# Shaping a minibinder for a DUF1398 protein

The target is a DUF1398 domain-containing protein from Actinomycetota, and the sequence used here may be just one domain of it.

Target sequence: MSSAIENLQAAHERAAQLRPRAHGFPLVAEVLRQAGVNRYHHSIPSGTTLYLTDAGAVVMQADPVVSGMTDVAPWNRDALIAAIRTDQAGDTSYSQFTRSCWEAGVVNYDVDLSGRTCTYAGAGGEQYVESYPQVEVDQR

The site spans several strands and the helices and loops around them. The starting minibinder, 77 residues long, pairs a short strand with one of the target's strands and lays a helix across the neighboring surface.

Starting binder sequence: MKKRRYLENMSYKALMSFIDLVGRVSIELRKEGVDVEKYMDEIMDATHEVLDKYPGGITEKEAEEKKKEVIELLRKR

In silico complex, binder last:
């Protein structure tokens, strides 16, 4: 098992242990950043994620969180923004956030962990970009 | 019960092409009423088989052609 995969597994385990106190996506992103992840790209319809880490690039395949028989929704920027704000307030799990993005027409999102920016993309070339808040994760 | 599968030791361009193509195939299959979650291993395998010929990745234009090839391969299985 490569160092990149071991680091990702440990980071995901740590994020899961923090989840009772988690505030959604920004906390998960900081845990990944501390584990050496510089950027990641998540494909919602396939449940796949490409991680660019200090130890190498890795694609991780997990089970998709969205139902398999529904066409992609029309792009809805206002619904996407509402989903982002709800998640940043700590009111959704990562799975709920991802489903809300899909229902707003998002097919993938790309995260730059150094700049704390997230780019949401639709199937028709639509794009929404914003920064997410810094959170402190200091438990060892 | 969740299964995680990893792919590494490829160029960044090849990995990005892979995730882009898997995403395109998954969207198309969902439109056709396929429960993608049940067939992710087959989708991953078929996508890898098609992209094995292009170790440097593919373009966005090629991705639409390759999507059709992956789906055709899946239909034969």
């Amino acid at each position: 098992m490569s160092s990149a995969i071991e680091n990702l597994q440990a980071a995901h385990e740590r994020a899961a242990q923090l989840r009772p106190r988690a505030h959604g996506f920004p906390l998960v992103a900081e845990v990944l950043r501390q584990a050496g992840v510089n950027r990641y790209h998540h494909s919602i319809p396939s449940g796949t994620t490409l991680y660019l880490t200090d130890a190498g690039a890795v694609v991780m395949q997990a089970d998709p969180v969205v139902s398999g028989m529904t066409d992609v929704a029309p792009w809805n920027r206002d619904a996407l923004i509402a989903a982002i704000r709800t998640d940043q307030a700590g009111d959704t799990s990562y799975s709920q956030f991802t489903r809300s993005c899909w229902e707003a027409g998002v097919v993938n999102y790309d995260v730059d962990l150094s700049g704390r920016t997230c780019t949401y993309a639709g199937a028709g070339g639509e794009q929404y970009v914003e920064s997410y808040p810094q959170v402190e994760v200091d438990q060892r | 019960m969740k299964k995680r599968r990893y792919l590494e030791n490829m160029s960044y361009k090849a990995l990005m092409s892979f995730i882009d193509l898997v995403g395109r195939v998954s969207i198309e299959l969902r439109k056709e009423g396929v429960d993608v979650e049940k067939y992710m291993d087959e989708i991953m395998d078929a996508t890898h088989e098609v992209l094995d010929k292009y170790p440097g990745g593919i373009t966005e234009k090629e991705a639409e052609e390759k999507k059709k090839e992956v789906i055709e391969l899946l239909r034969k299985r």

All structures and binding outcomes here are computer predictions, not laboratory measurements. Each step makes one swap in the current lead, meaning the best design so far, and is judged against it.

## 1. Glu32 to Leu

Swapping binder Glu32 to Leu is expected to leave binding about the same. Neither side chain makes steady contact with the target from this spot in the first helix, which may explain why losing the charge matters little. The starting design remains the current lead.

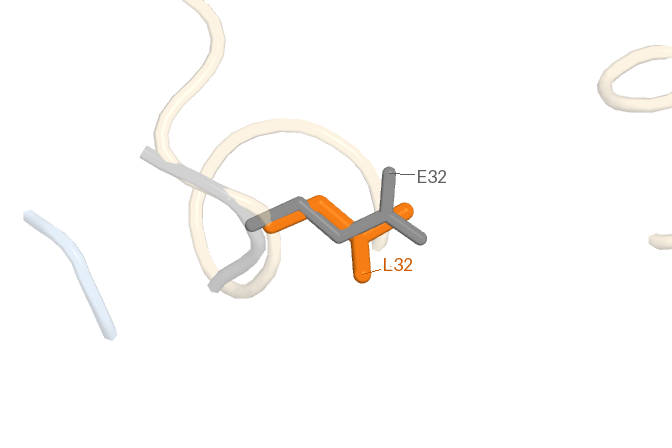
Glu32 to Leu, with the old side chain gray and the new one orange; target residues, blue in these close-ups, are too distant to appear. Here and below, any dashes link polar atoms that lie close in one sampled model; the discussion ignores those that don't recur across predictions.

## 2. Tyr12 to Ile

With Tyr12 changed to Ile, the design is expected to bind about as well as before. In the binder's first helix, the tyrosine rests against target Leu50 and Leu52, while isoleucine keeps only Leu52. Although nearby packing also shifts, a smaller hydrophobic group seems adequate. Tyr12 stays.

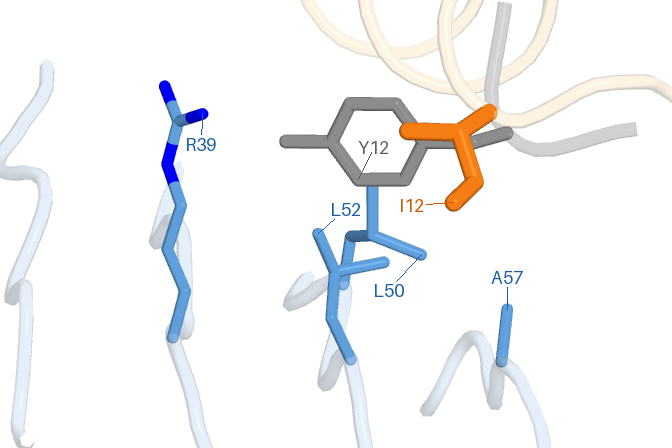
Tyr12 to Ile, with target Arg39, Leu50, Leu52 and Ala57.

## 3. Leu15 to Ala

Leu15 to Ala makes no clear difference to predicted binding. This first-helix leucine covers target Leu50, Ala57 and Val59, whereas alanine reaches only Leu50. Giving up hydrophobic packing usually has a cost, so the contacts do not explain the tie. The current lead keeps Leu15.

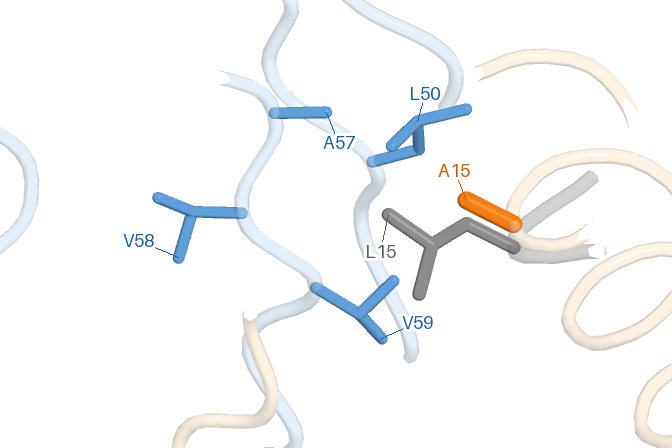
Leu15 to Ala, with target Leu50, Ala57, Val58 and Val59.

## 4. Val36 to Arg

Changing Val36 to Arg is expected to give a weaker binder. The valine, in the loop between the binder's first two helices, only grazes target Pro45. Arginine finds no steady partner, and neighboring binder Glu37 loses its packing against target Pro64. The long, charged side chain may unsettle the loop. Val36 is retained.

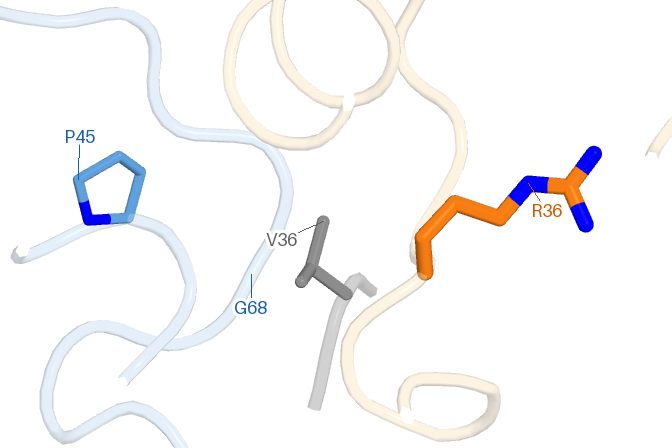
Val36 to Arg, with target Pro45 and Gly68.

## 5. Leu7 to Ile

The Leu7 to Ile variant is expected to be neither stronger nor weaker as a binder. Both residues hydrogen-bond from the binder's strand to target Val59, backbone to backbone. Either side chain evidently allows that pairing, and Leu7 stays.

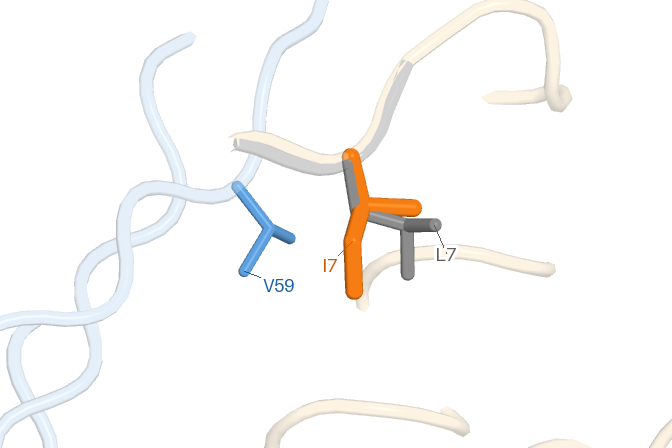
Leu7 to Ile, with target Val59.

## 6. Glu8 to Lys

A weaker binder is expected when Glu8 becomes Lys. From the loop after the binder's strand, the glutamate hydrogen-bonds to target Ser2. Lysine loses that bond and merely brushes target Met1 and Ala57. The likely cost is the missing hydrogen-bond acceptor, a role lysine's side chain cannot fill. Glu8 is kept.

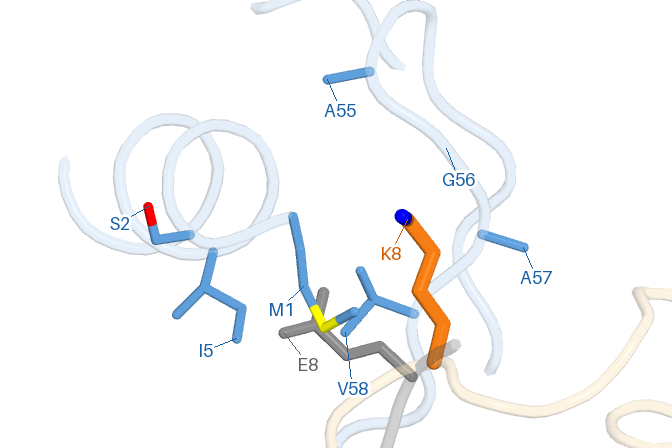
Glu8 to Lys, with nearby target residues including Met1, Ser2, Ile5 and Ala57.

## 7. Ile27 to Leu

Swapping Ile27 to Leu is expected to give a stronger binder. In the first helix, isoleucine sits against target Pro45 and Val107. Leucine keeps both and also reaches target Val72 and Trp102. It is the same size but branches farther from the backbone, which probably fits this hydrophobic pocket better. Elsewhere, binder Met16 loses contact with target His41. The Leu27 design becomes the current lead.

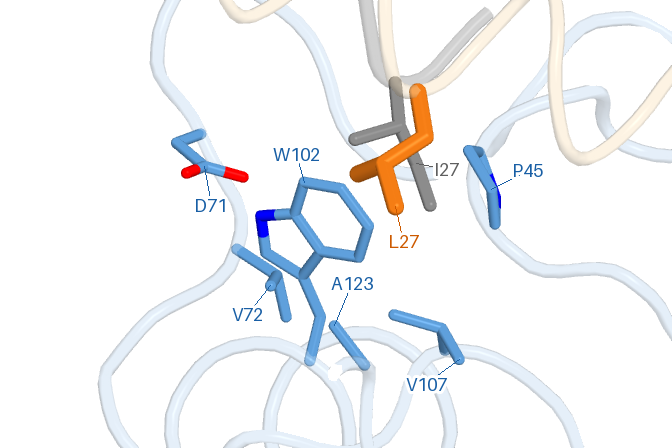
Ile27 to Leu, with target residues including Pro45, Val72, Trp102 and Val107.

## 8. Tyr6 to Asn

With Tyr6 changed to Asn, the design is expected to be a much weaker binder. The tyrosine projects from the binder's strand onto target Ile5, Val58 and Met60. The variant cannot be placed reliably on the target, so its contacts are unknown. A small polar amide is probably a poor cover for this hydrophobic patch. Tyr6 stays.

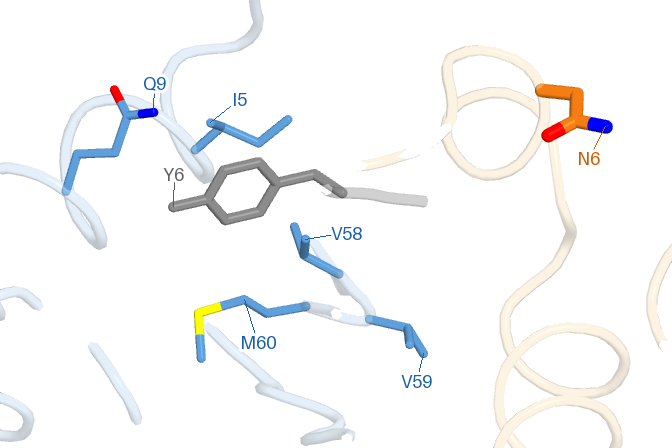
Tyr6 to Asn, with the variant overlaid on the earlier design's pose beside target Ile5, Gln9, Val58, Val59 and Met60.

## 9. Met16 to Ile

Met16 to Ile is expected to make a far weaker binder. Methionine lies against target Leu50 from the first helix, and isoleucine touches both Leu50 and target His41. However, the binder shifts position: its Arg4 leaves target His12 and Met60, and its Arg5 loses backbone pairing with target Gln61. The stiffer, branched side chain may gain local contact at the strand's expense. Met16 is retained.

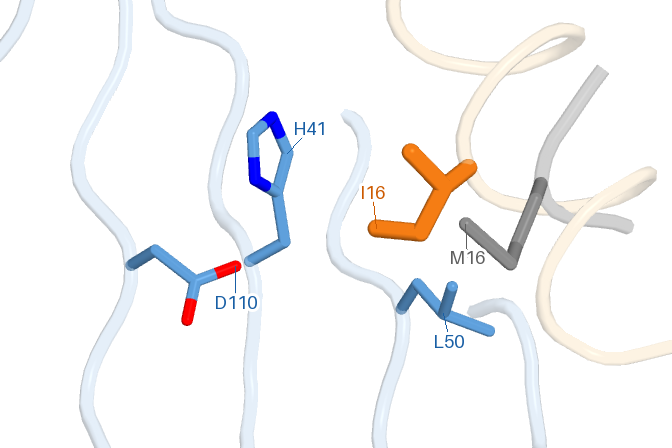
Met16 to Ile, with target His41, Leu50 and Asp110.

## 10. Asp35 to Gly

Expected binding holds roughly steady when Asp35 becomes Gly. In the loop between the binder's helices, aspartate leans on target Met69, while glycine only skims it and target Gly68. Binder Glu37 picks up target Ser67, perhaps offsetting the loss. The current lead keeps Asp35.

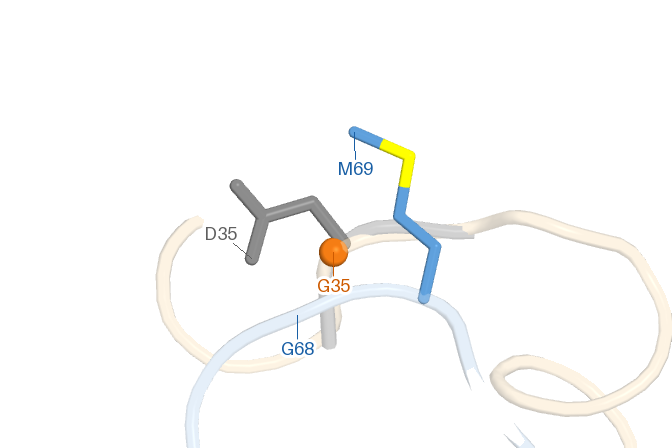
Asp35 to Gly, with target Gly68 and Met69.

## 11. Ile19 to Leu

The Ile19 to Leu variant is expected to be a weaker binder. From the first helix, isoleucine contacts target His41, Ser43, Thr48, Thr49 and Leu50. Leucine lets go of His41 and Ser43, although binder Met16 regains His41. Branching next to the backbone, which leucine lacks, may suit this strand surface. The swap is dropped.

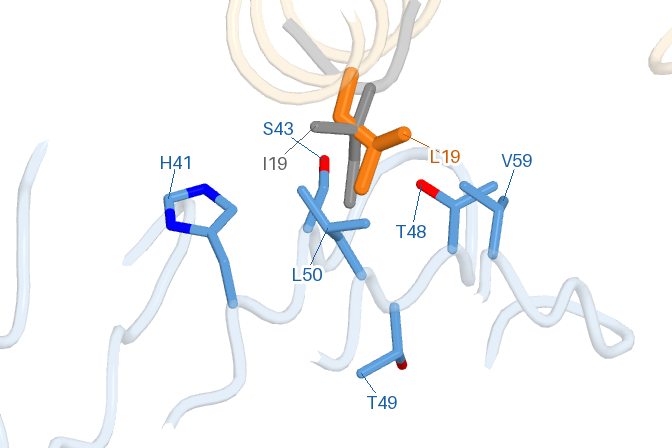
Ile19 to Leu, with target residues including His41, Ser43, Thr48, Thr49 and Leu50.

## 12. Ile19 to Thr

A stronger binder is expected from swapping Ile19 to Thr. Threonine keeps only target Thr48 and Leu50. Like leucine, it gives up target His41 and Ser43, so the amount of contact cannot explain the ranking. Threonine preserves isoleucine's branching in a smaller, more polar form, which may suit a surface rich in serine and threonine. The current lead now carries Thr19 and Leu27.

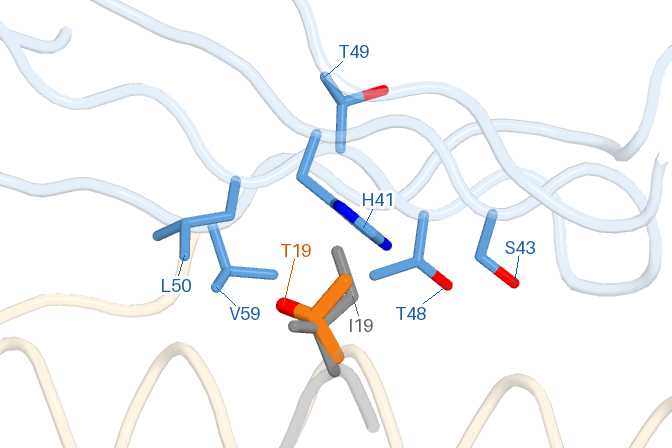
Ile19 to Thr, with target residues including His41, Ser43, Thr48 and Leu50.

## 13. Val34 to Phe

Val34 to Phe leaves expected binding essentially unchanged. This binder loop position sits at the edge of the interface: valine grazes target Gly68 and Met69, and phenylalanine only Met69. Binder Arg30 gains a backbone hydrogen bond with target Thr70, but the ring itself finds little to cover. Val34 stays.

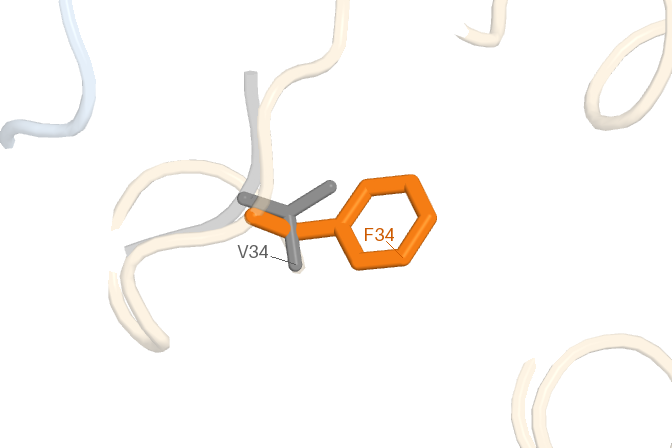
Val34 to Phe, with no target residue near enough to be drawn.

## 14. Leu27 to Phe

Changing Leu27 to Phe is expected to give a much weaker binder. The ring keeps target Pro45, Val72 and Trp102 but trades target Val107 for Ala123. Since leucine also beats isoleucine here, the pocket appears selective for shape, and a broad, rigid ring may not seat properly. Leu27 is kept.

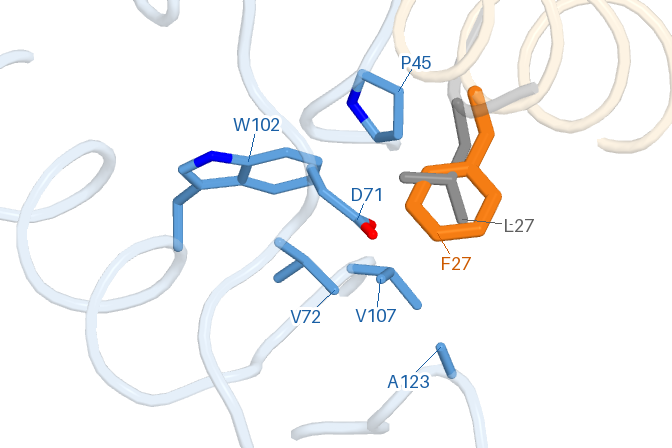
Leu27 to Phe, with target residues including Pro45, Val72, Trp102, Val107 and Ala123.

## 15. Tyr6 to Arg

With Tyr6 swapped to Arg, a far weaker binder is expected. In the current lead, tyrosine contacts target Ile5, Gln9, Val58 and Met60, whereas arginine holds no steady contact. Binder Arg5 also loses its backbone bond to target Gln61, and binder Val22 leaves target Ser46 and Thr48. Together with the asparagine result, this suggests that the ring's hydrophobic packing anchors the strand. Tyr6 remains.

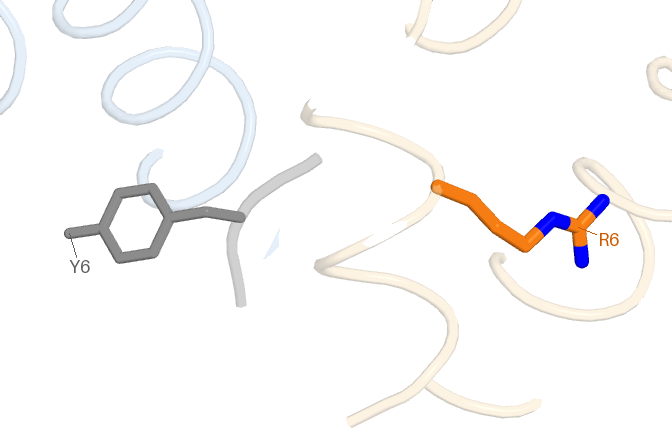
Tyr6 to Arg, with the old binder overlaid on the new pose and no target residue close enough to show.

## 16. Met40 to Arg

The Met40 to Arg variant is expected to be a stronger binder. In the second helix, methionine touches target Ser46 and Gln61. Arginine lies along target Gln61 and Ala62 and forms a salt bridge with target Asp63. That charge pairing probably helps, especially as binder Glu37 puts another negative charge near Asp63.

Other contacts change too: binder Lys2 gains a backbone hydrogen bond to Asp63, and binder Arg30 moves a hydrogen bond from the backbone of target Gly68 to that of Ser67. Arg40 joins Thr19 and Leu27 in the current lead.

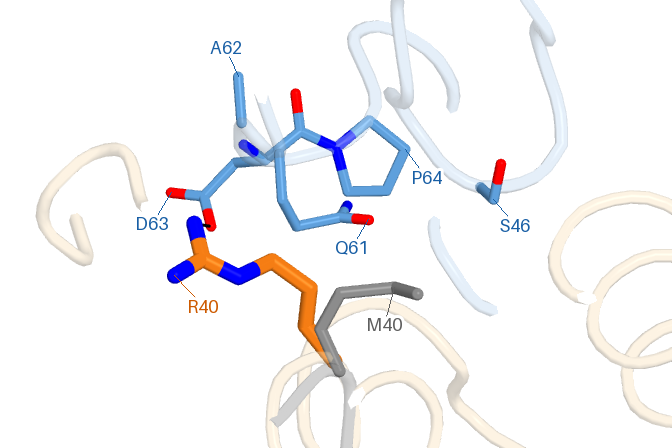
Met40 to Arg, with target Ser46, Gln61, Ala62, Asp63 and Pro64.

## 17. Phe18 to Val

No clear change in binding is expected from Phe18 to Val. The first-helix phenylalanine rests on target Val59, while valine has no steady contact. New hydrogen bonds from binder Arg5 and Arg40 to target Gln61 may compensate. Phe18 stays.

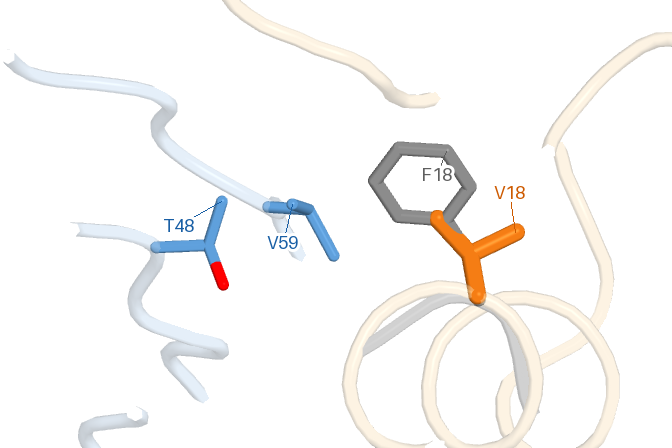
Phe18 to Val, with target Thr48 and Val59.

## 18. Val22 to Thr

Swapping Val22 to Thr is expected to give a binder of similar strength. In the first helix, valine meets target Ser46 and Thr48, and threonine keeps only Thr48. Their similar shapes may explain the tolerance. Val22 is retained.

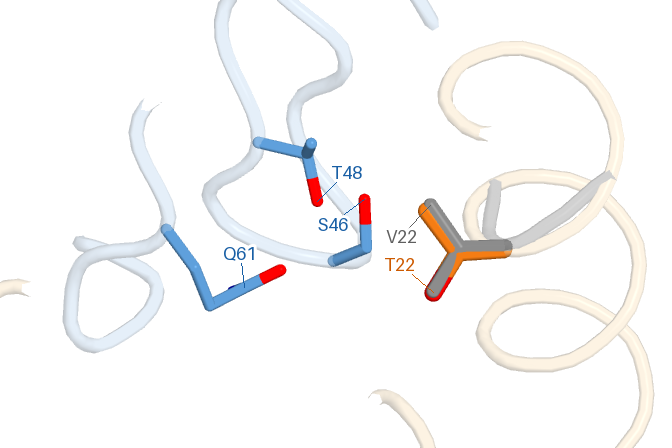
Val22 to Thr, with target Ser46, Thr48 and Gln61.

## What this target wants

The best design overall carries Ile27 to Leu, Ile19 to Thr and Met40 to Arg. It is expected to be a much stronger binder than the starting design, and its interface is predicted with confidence.

Final binder sequence: MKKRRYLENMSYKALMSFTDLVGRVSLELRKEGVDVEKYRDEIMDATHEVLDKYPGGITEKEAEEKKKEVIELLRKR

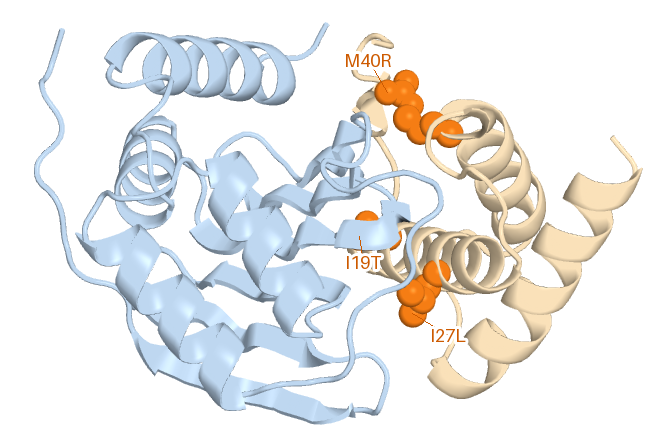
The final complex, with the target pale blue, the binder pale orange and the side chains that differ from the start as orange spheres.

The predictions favor a binder strand whose Arg5 and Leu7 pair with the backbone of target Gln61 and Val59. Beside them, binder Tyr6 covers target Ile5, Val58 and Met60, and binder Glu8 hydrogen-bonds to target Ser2.

Along the first helix, they favor flexible methionine at binder position 16 against target Leu50, small, branched threonine at 19 against target Thr48 and Leu50, and leucine at 27 in the pocket of target Pro45, Val72, Trp102 and Val107. Binder Arg30, untested here, bonds to the target's backbone nearby. In the second helix, they favor arginine at 40, facing target Asp63.

Binder positions 7, 12, 15, 18, 22, 32, 34 and 35 tolerate the single swaps tried, without clear gain. The predictions argue most strongly against Asn or Arg at 6, Ile at 16 and Phe at 27, and also against Lys at 8, Leu at 19 and Arg at 36.